The target is a DNA-binding protein from Streptomyces, or possibly one domain of it. The site spans its first helix, a nearby proline-rich loop, and helices and a loop farther along the chain.

Target sequence: MSTPEYERFQAATIRRPDDAPPATPLAWHAERLTEHDNRLANRSLREDFPYEIERGDLGDALAAIALRESMHRMIEAQCGSRIREAMEMGATWYEMAAALDITPDEARTLLREWADGQHRLHRGDVERAADSPLGLTPERHAQVLALTELGDSETVRAAVR

Starting minibinder, with three helices: SFREEIDRAMELVRRMIANPGITVSDVASEASLESLLFAAQHLLNFIELSPKQRARVEQIKRDLEYRIANQ

Predicted structure:
């Protein structure tokens, strides 16, 4: 069953990543990208193809690029928080590297970049005198960055249950 | 304007976080329930929240889910 919000998302002209707002479900982005890709793929069918089809145009190509970028940003934005969560649960940098198919140092960089971004968000809210600043406080920022100092096989110390 | 609706819903949820006395009923005339739910979920997925902030957003999300299921 479609909702008014879904229908508005489907009707929106997409030319920039934020035209597919990141607050909307990732599944909607993927579905719409598939529709654009299917229309574009129809362009390779011969002109006398015996069935009614929609052949994509420049608008489909641009929307597909923008949707891919929006989805990439959404997925990447969560990666750092998932790394932080796993490390605090006792994962090693070797395990993070394997899960992401990257080096331990590359995984450290992902966490650091995410933490720095969350700290900048917090500072921005404080500068605007926001009533409830979001993001990482200076104290939490330092705690999260300390995780990057663990060796590749080390875990956070599990002192209590 | 769909983006603007989502942005407005984000601002409303941020206001509810800052002011525990503001309820979903208080803001339902300014944004749809589904837009508010998307905003709440976005905060949970992409923004670092303190334990108090997270608890509040989870409460808002649960209220929205209930209201949507019963409309």
């Amino acid at each position: 069953m479609s909702t008014p919000e879904y229908e508005r998302f489907q009707a929106a002209t997409i030319r920039r990543p934020d035209d597919a707002p990141p607050a909307t479900p990732l599944a909607w982005h993927a579905e719409r990208l598939t529709e654009h890709d299917n229309r574009l793929a129809n362009r390779s069918l011969r002109e006398d193809f015996p069935y009614e089809i929609e052949r994509g145009d420049l608008g489909d190509a641009l929307a597909a690029i923008a949707l891919r970028e929006s989805m990439h940003r959404m997925i990447e934005a969560q990666c750092g928080s998932r790394i932080r969560e796993a490390m605090e649960m006792g994962a090693t940098w070797y395990e993070m590297a394997a899960a992401l198919d990257i080096t331990p140092d590359e995984a450290r960089t992902l966490l650091r970049e995410w933490a720095d971004g969350q700290h900048r968000l917090h500072r921005g809210d404080v500068e605007r005198a926001a009533d409830s600043p979001l993001g990482l406080t200076p104290e939490r920022h330092a705690q999260v960055l300390a995780l990057t100092e663990l060796g590749d096989s080390e875990t956070v110390r599990a002192a209590v249950r | 304007s769909f983006r603007e609706e989502i942005d407005r819903a984000m601002e409303l949820v941020r206001r509810m976080i800052a002011n525990p006395g503001i309820t979903v009923s208080d803001v339902a005339s300014e944004a749809s329930l589904e837009s508010l739910l998307f905003a709440a979920q976005h905060l949970l997925n992409f923004i670092e929240l303190s334990p108090k902030q997270r608890a509040r957003v989870e409460q808002i999300k649960r209220d929205l889910e209930y209201r949507i299921a019963n409309q």

Every structure and outcome here reflects a computed view of the interface, and none is a laboratory measurement.

At the start, binder F2, F38 and H42 lie along the target stretch from P21 to W28. Binder F46, I47 and E48 meet the other end of the site, around target Q78, W114 and L134.

The first step changes I to M at position 17, A to L at 18, F to W at 38 and L to K at 49. Should the binder carry these, its predicted affinity will fall sharply. Originally, binder F38 rests on target P25 and W28, while the other three graze the target's D131 to L134 loop. The variant cannot be placed reliably, so no single replacement can be blamed.

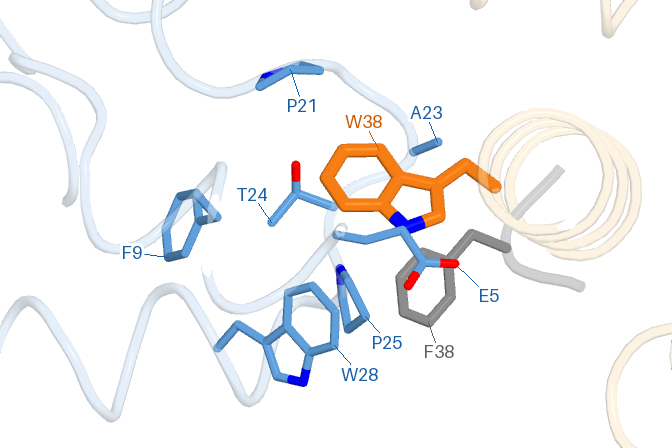
F to W at position 38 near target P25 and W28, with the old side chain gray, the new one orange and target residues blue. Dashes in these pictures mark polar contacts in a single prediction; the description keeps to bonds found in a majority of the models.

It seems that F to Y at position 2 is inconsequential for predicted binding. The ring keeps its contacts with target E5, R8, F9, P21 and T24 and adds a hydrogen bond to that glutamate. The bond may only repay the cost of taking the hydroxyl out of water, and the starting design stays.

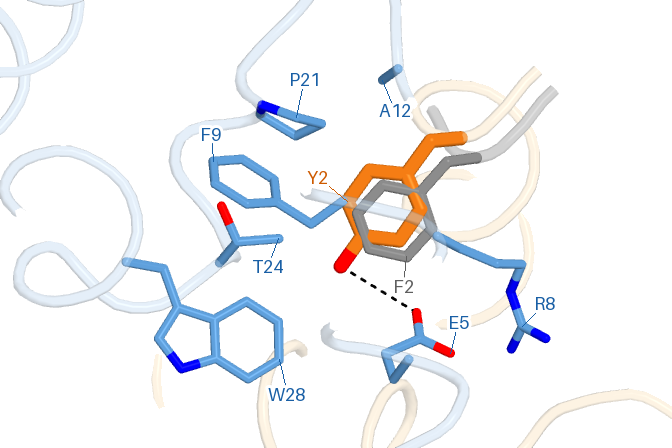
F to Y at position 2 among target E5, R8, F9, P21 and T24.

Following E to S at position 48, the target is predicted to be bound better than by the starting design. In this binder loop, serine gives up a salt bridge to target R84 but still fits against target W114, Q118, G135 and L136, with the backbone hydrogen bonds intact. Fit and backbone pairing probably matter more here than charge. S48 is carried forward.

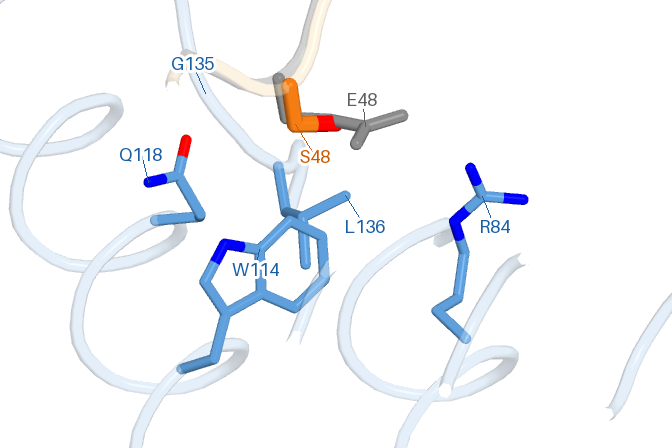
E to S at position 48 beside target R84, W114, Q118 and G135.

With F to L at position 2, S to N at 48 and Q to F at 53 in place, modelled binding is far weaker than for the best design so far. No dependable structure emerges. Leucine removes the ring beside target F9, asparagine may crowd the space by target W114, and phenylalanine cannot reproduce glutamine's hydrogen bonds to target S132 and P133. Any of these could contribute.

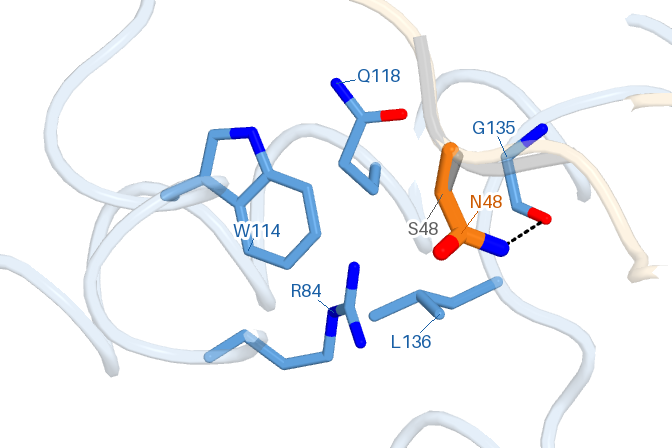
S to N at position 48 near target W114, Q118, G135 and L136.

A to F at position 18, applied to the binder's first helix, yields a looser binder in the prediction. Alanine sits against target D131, whereas the ring meets target A130, S132 and L134 instead. The wider contact does not help, perhaps because this target loop accommodates bulk poorly.

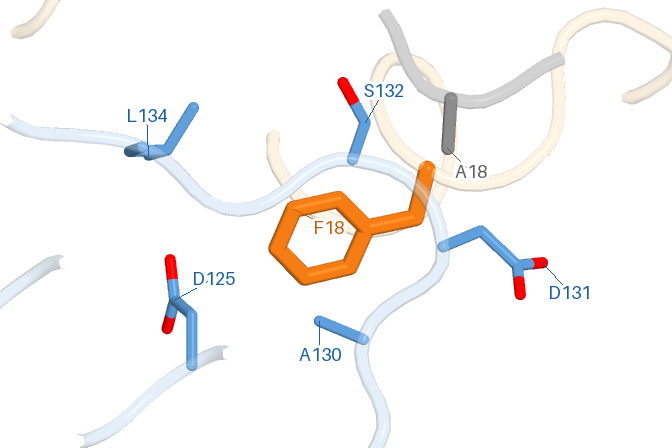
A to F at position 18 beside target A130, D131, S132 and L134.

Should the binder carry H to Y at position 42, its affinity is expected to rise. Both rings lie on target P22 and A23 from the second helix, and binder R3 regains contact with target D18. Tyrosine's larger face plausibly suits the nonpolar proline surface better. Y42 joins the best design so far.

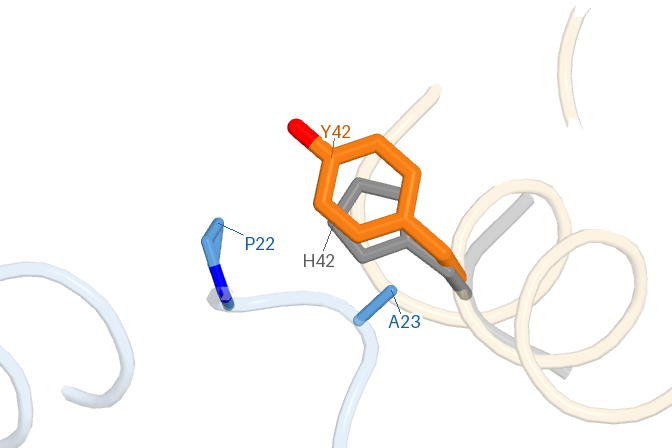
H to Y at position 42 beside target P22 and A23.

It seems that A to V at position 39, Y to F at 42 and F to N at 46 are together favorable to predicted binding. Binder F42 still covers target P22 and A23, so that contact needs no hydroxyl, and V39 brushes the same alanine. Binder N46 leaves target M74 and A77, stays against Q78, and trades a backbone hydrogen bond to target Q118 for one to W114. All three are kept, with their individual shares unknown.

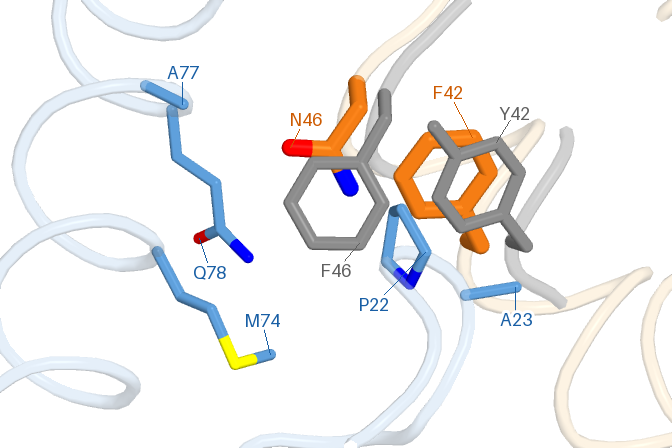
F to N at position 46 and Y to F at 42, with target P22, A23, M74, A77 and Q78.

Following E to Q at position 34, F to W at 38, N to L at 45 and K to E at 52, the target is bound better in the model. Binder Q34 adds target F9 to its contact with Y6, and binder W38 extends to target F9 and W28, suggesting a better-filled aromatic patch. Binder L45 bonds to target S81 and R82 through its backbone, while E52 makes no lasting contact. All four are kept. W38 also appears in the first step, so that loss is unlikely to reflect tryptophan alone.

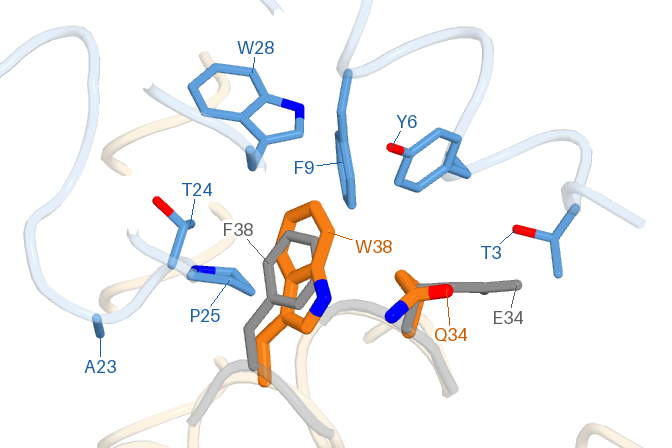
F to W at position 38 and E to Q at 34 among target Y6, F9, P25 and W28.

With A to T at position 28, S to A at 32 and S to A at 35 in place, computed binding is stronger. Binder T28 has no stable partner, and the alanines lose or loosen the serines' contacts with target E5 and F9. Nearby, however, binder S29 gains a hydrogen bond to target E5, and binder E30 gains one to the backbone of target T3. Alanine favors helices and may help settle this end of the second helix. All three are carried forward.

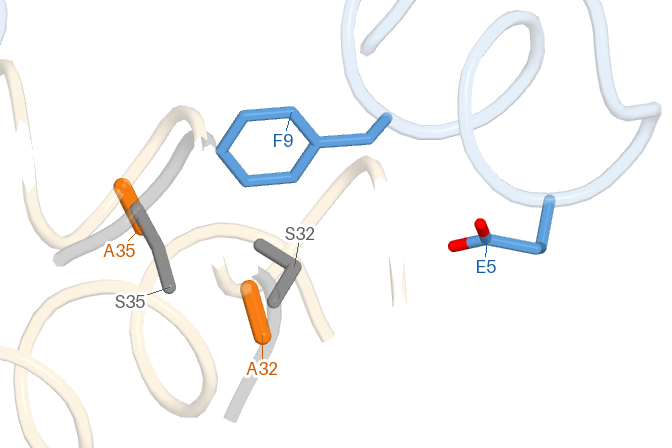
S to A at positions 32 and 35 near target E5 and F9.

E to D at position 5, F to R at 42 and I to V at 47, applied together, yield a far looser binder by prediction. Its position is too uncertain to read contacts from. Arginine puts a charge where a ring covered target P22 and A23, and the other replacements shorten side chains that reached target F9, L121 and L134. Lost packing is a plausible cause.

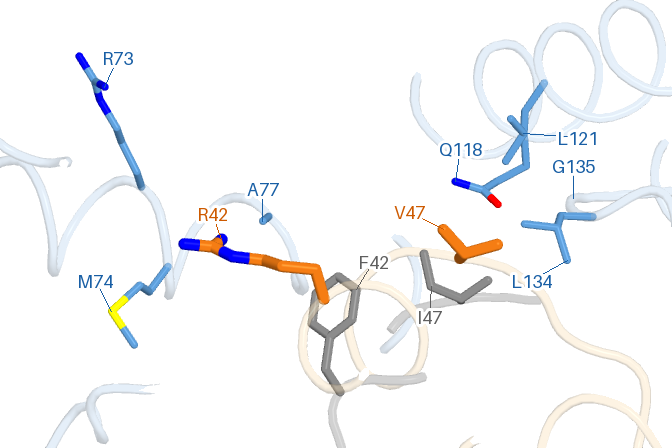
I to V at position 47 and F to R at 42, with target M74, A77, L121 and L134.

Should the binder carry D to I at position 7, A to K at 31 and A to W at 35, its modelled affinity will fall steeply. Binder I7 finds no regular partner, K31 loses alanine's contact with target F9, and W35 presses on target E5 and T24. Binder F2 also leaves target W28, suggesting that large side chains at these alanine positions shift the binder.

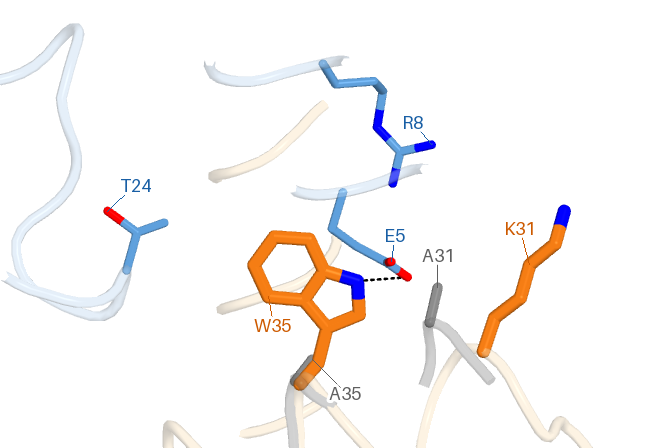
A to K at position 31 and A to W at 35 near target E5, R8 and T24, with the old binder laid onto the new pose.

It seems that S to D at position 29, S to E at 48 and L to A at 64 are strongly unfavorable to predicted binding. Binder E48 forms salt bridges with target R84 and R140, but D29 loses serine's hydrogen bond to target E5, possibly through charge repulsion. Binder E30 also loses its bonds to target T3. Position 64 is off the interface, where alanine might weaken the binder's own core.

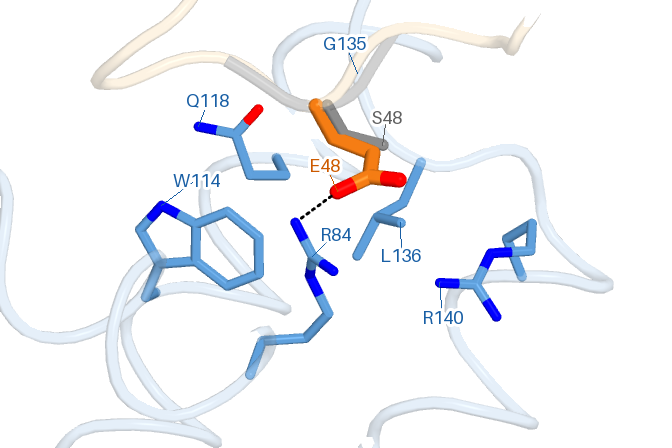
S to E at position 48 among target R84, W114, Q118 and R140.

Following R to M at position 3, the target is expected to be bound worse than by the best design so far. Both side chains touch target P21, but binder L45 and N46 lose distant hydrogen bonds to target R82. The local contacts do not explain the decline, although a positive charge may suit the nearby target D18 and D19.

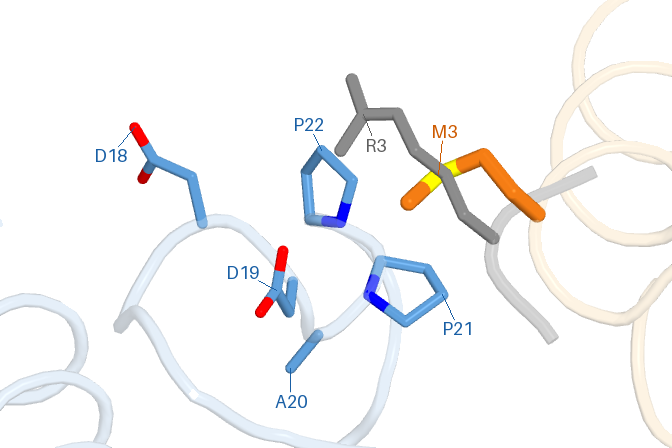
R to M at position 3 beside target D18, D19 and P21.

With E to M at position 5, D to E at 7 and L to K at 45 in place, predicted binding is much weaker. Binder position 5 moves from target F9 to target E5 and R8, and binder E7 makes no lasting contact. Binder K45 keeps the backbone bond to target S81 but loses the one to R82, whose charge may repel lysine.

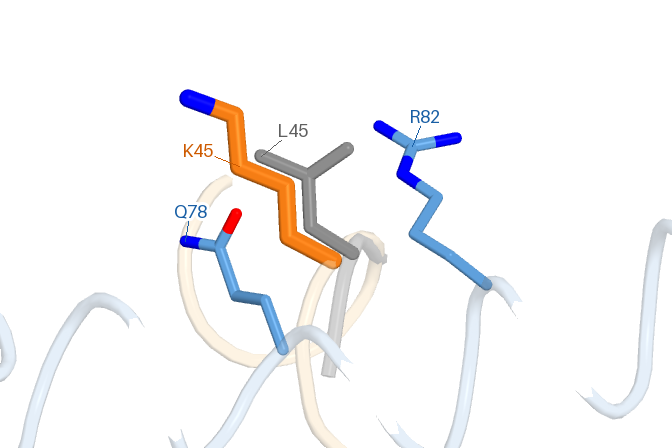
L to K at position 45 near target Q78 and R82.

Q to F at position 34, A to I at 35 and N to T at 46, applied to this binder, yield weaker computed binding. Binder I35 leans on target F9, but F34 loses glutamine's hold on target Y6 and F9. Binder T46 keeps the backbone bond to target W114 but lacks the hydrogen bonds that asparagine now makes to target S81 and R82. Either loss could matter.

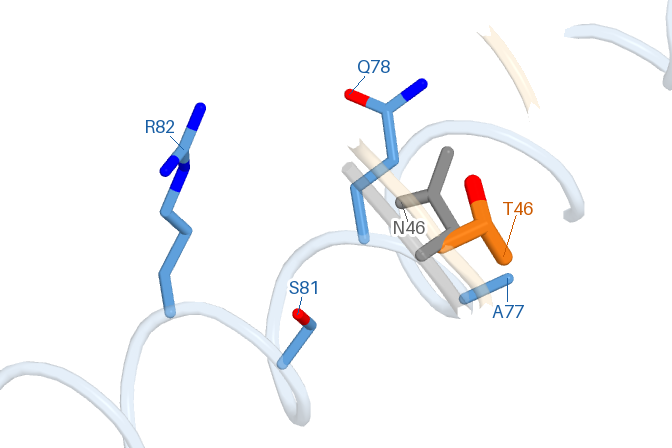
N to T at position 46 among target A77, Q78, S81 and R82.

Should the binder carry Q to T at position 34, its predicted affinity will hold steady. Threonine reaches target Y6 and F9 just as glutamine does, so either neutral polar side chain appears to serve. Binder Q34 stays.

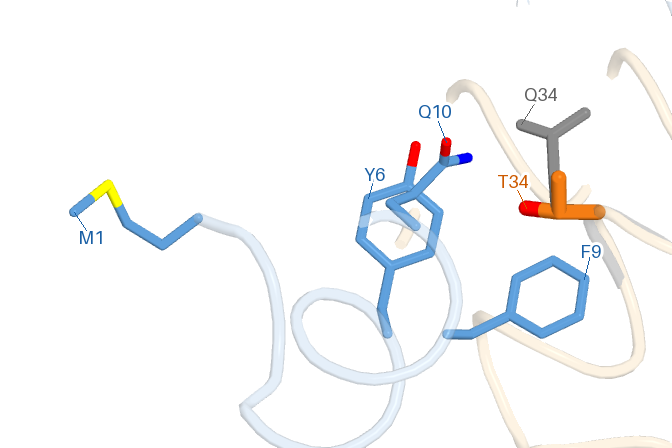
Q to T at position 34 beside target Y6 and F9.

It seems that L to E at position 49 is highly unfavorable to modelled binding. This loop leucine only skims target L134 and R140, and glutamate only skims target G135. Yet binder L45 and N46 both lose hydrogen bonds to target R82. Leucine may brace the binder's loop and the adjoining helix end in a way that a charged residue cannot.

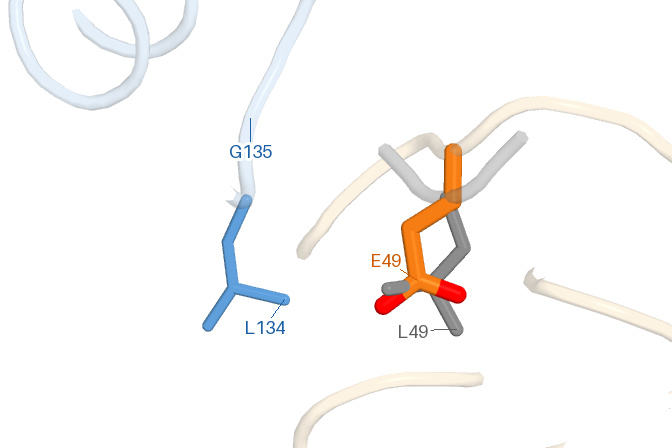
L to E at position 49 near target L134 and G135.

Following R to P at position 3, E to R at 5, A to I at 18 and L to R at 43, the target is predicted to be bound far worse. The old residues meet target P21, F9, D131 and, lightly, L134, but the variant has no trustworthy placement. Proline may disturb the first helix, and added bulk or charge may fit poorly, though the effects cannot be separated.

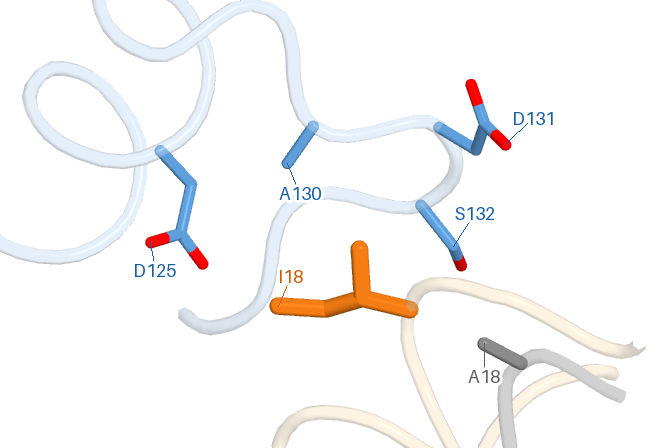
A to I at position 18 near target D125, A130, D131 and S132.

The best design overall comes from the ninth step and is predicted to bind far better than the start. It carries T28, A32, Q34, A35, W38, V39, F42, L45, N46, S48 and E52.

Final sequence: SFREEIDRAMELVRRMIANPGITVSDVTSEAALQALLWVAQFLLLNISLSPEQRARVEQIKRDLEYRIANQ

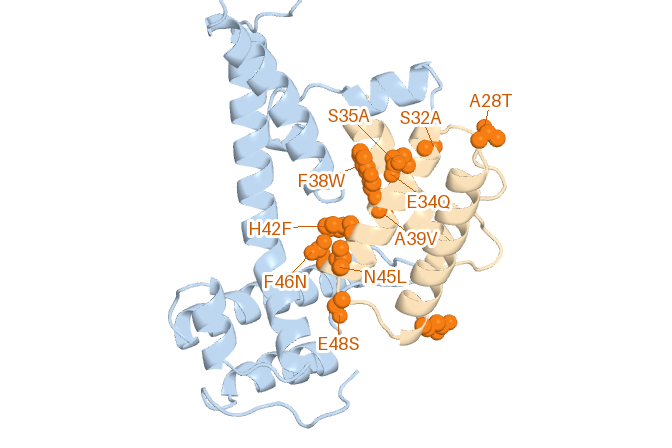
The whole final complex, with the target pale blue, the binder pale orange and side chains that differ from the start as orange spheres.

The predictions favor aromatic side chains at binder positions 2 and 38 against target F9, T24 and W28, and tyrosine or phenylalanine at 42 over target P22 and A23. Around these, they favor small residues at binder positions 31 and 35, a neutral polar one at 34, and serine at 29 to bond with target E5. Across the site, the favored design pairs binder L45 and N46 with target S81 and R82, binder I47 with target L121 and L134, binder R14 with target D125, and binder Q53 with target S132. Serine is preferred at 48, where the backbone bonds to target Q118 and G135.

Single replacements argue against a bulky ring at binder position 18, methionine at 3, and glutamate at 48 or 49. Combined replacements argue, less certainly, against bulk at 31 and 35, negative charge at 29, and positive charge at 42 or 45.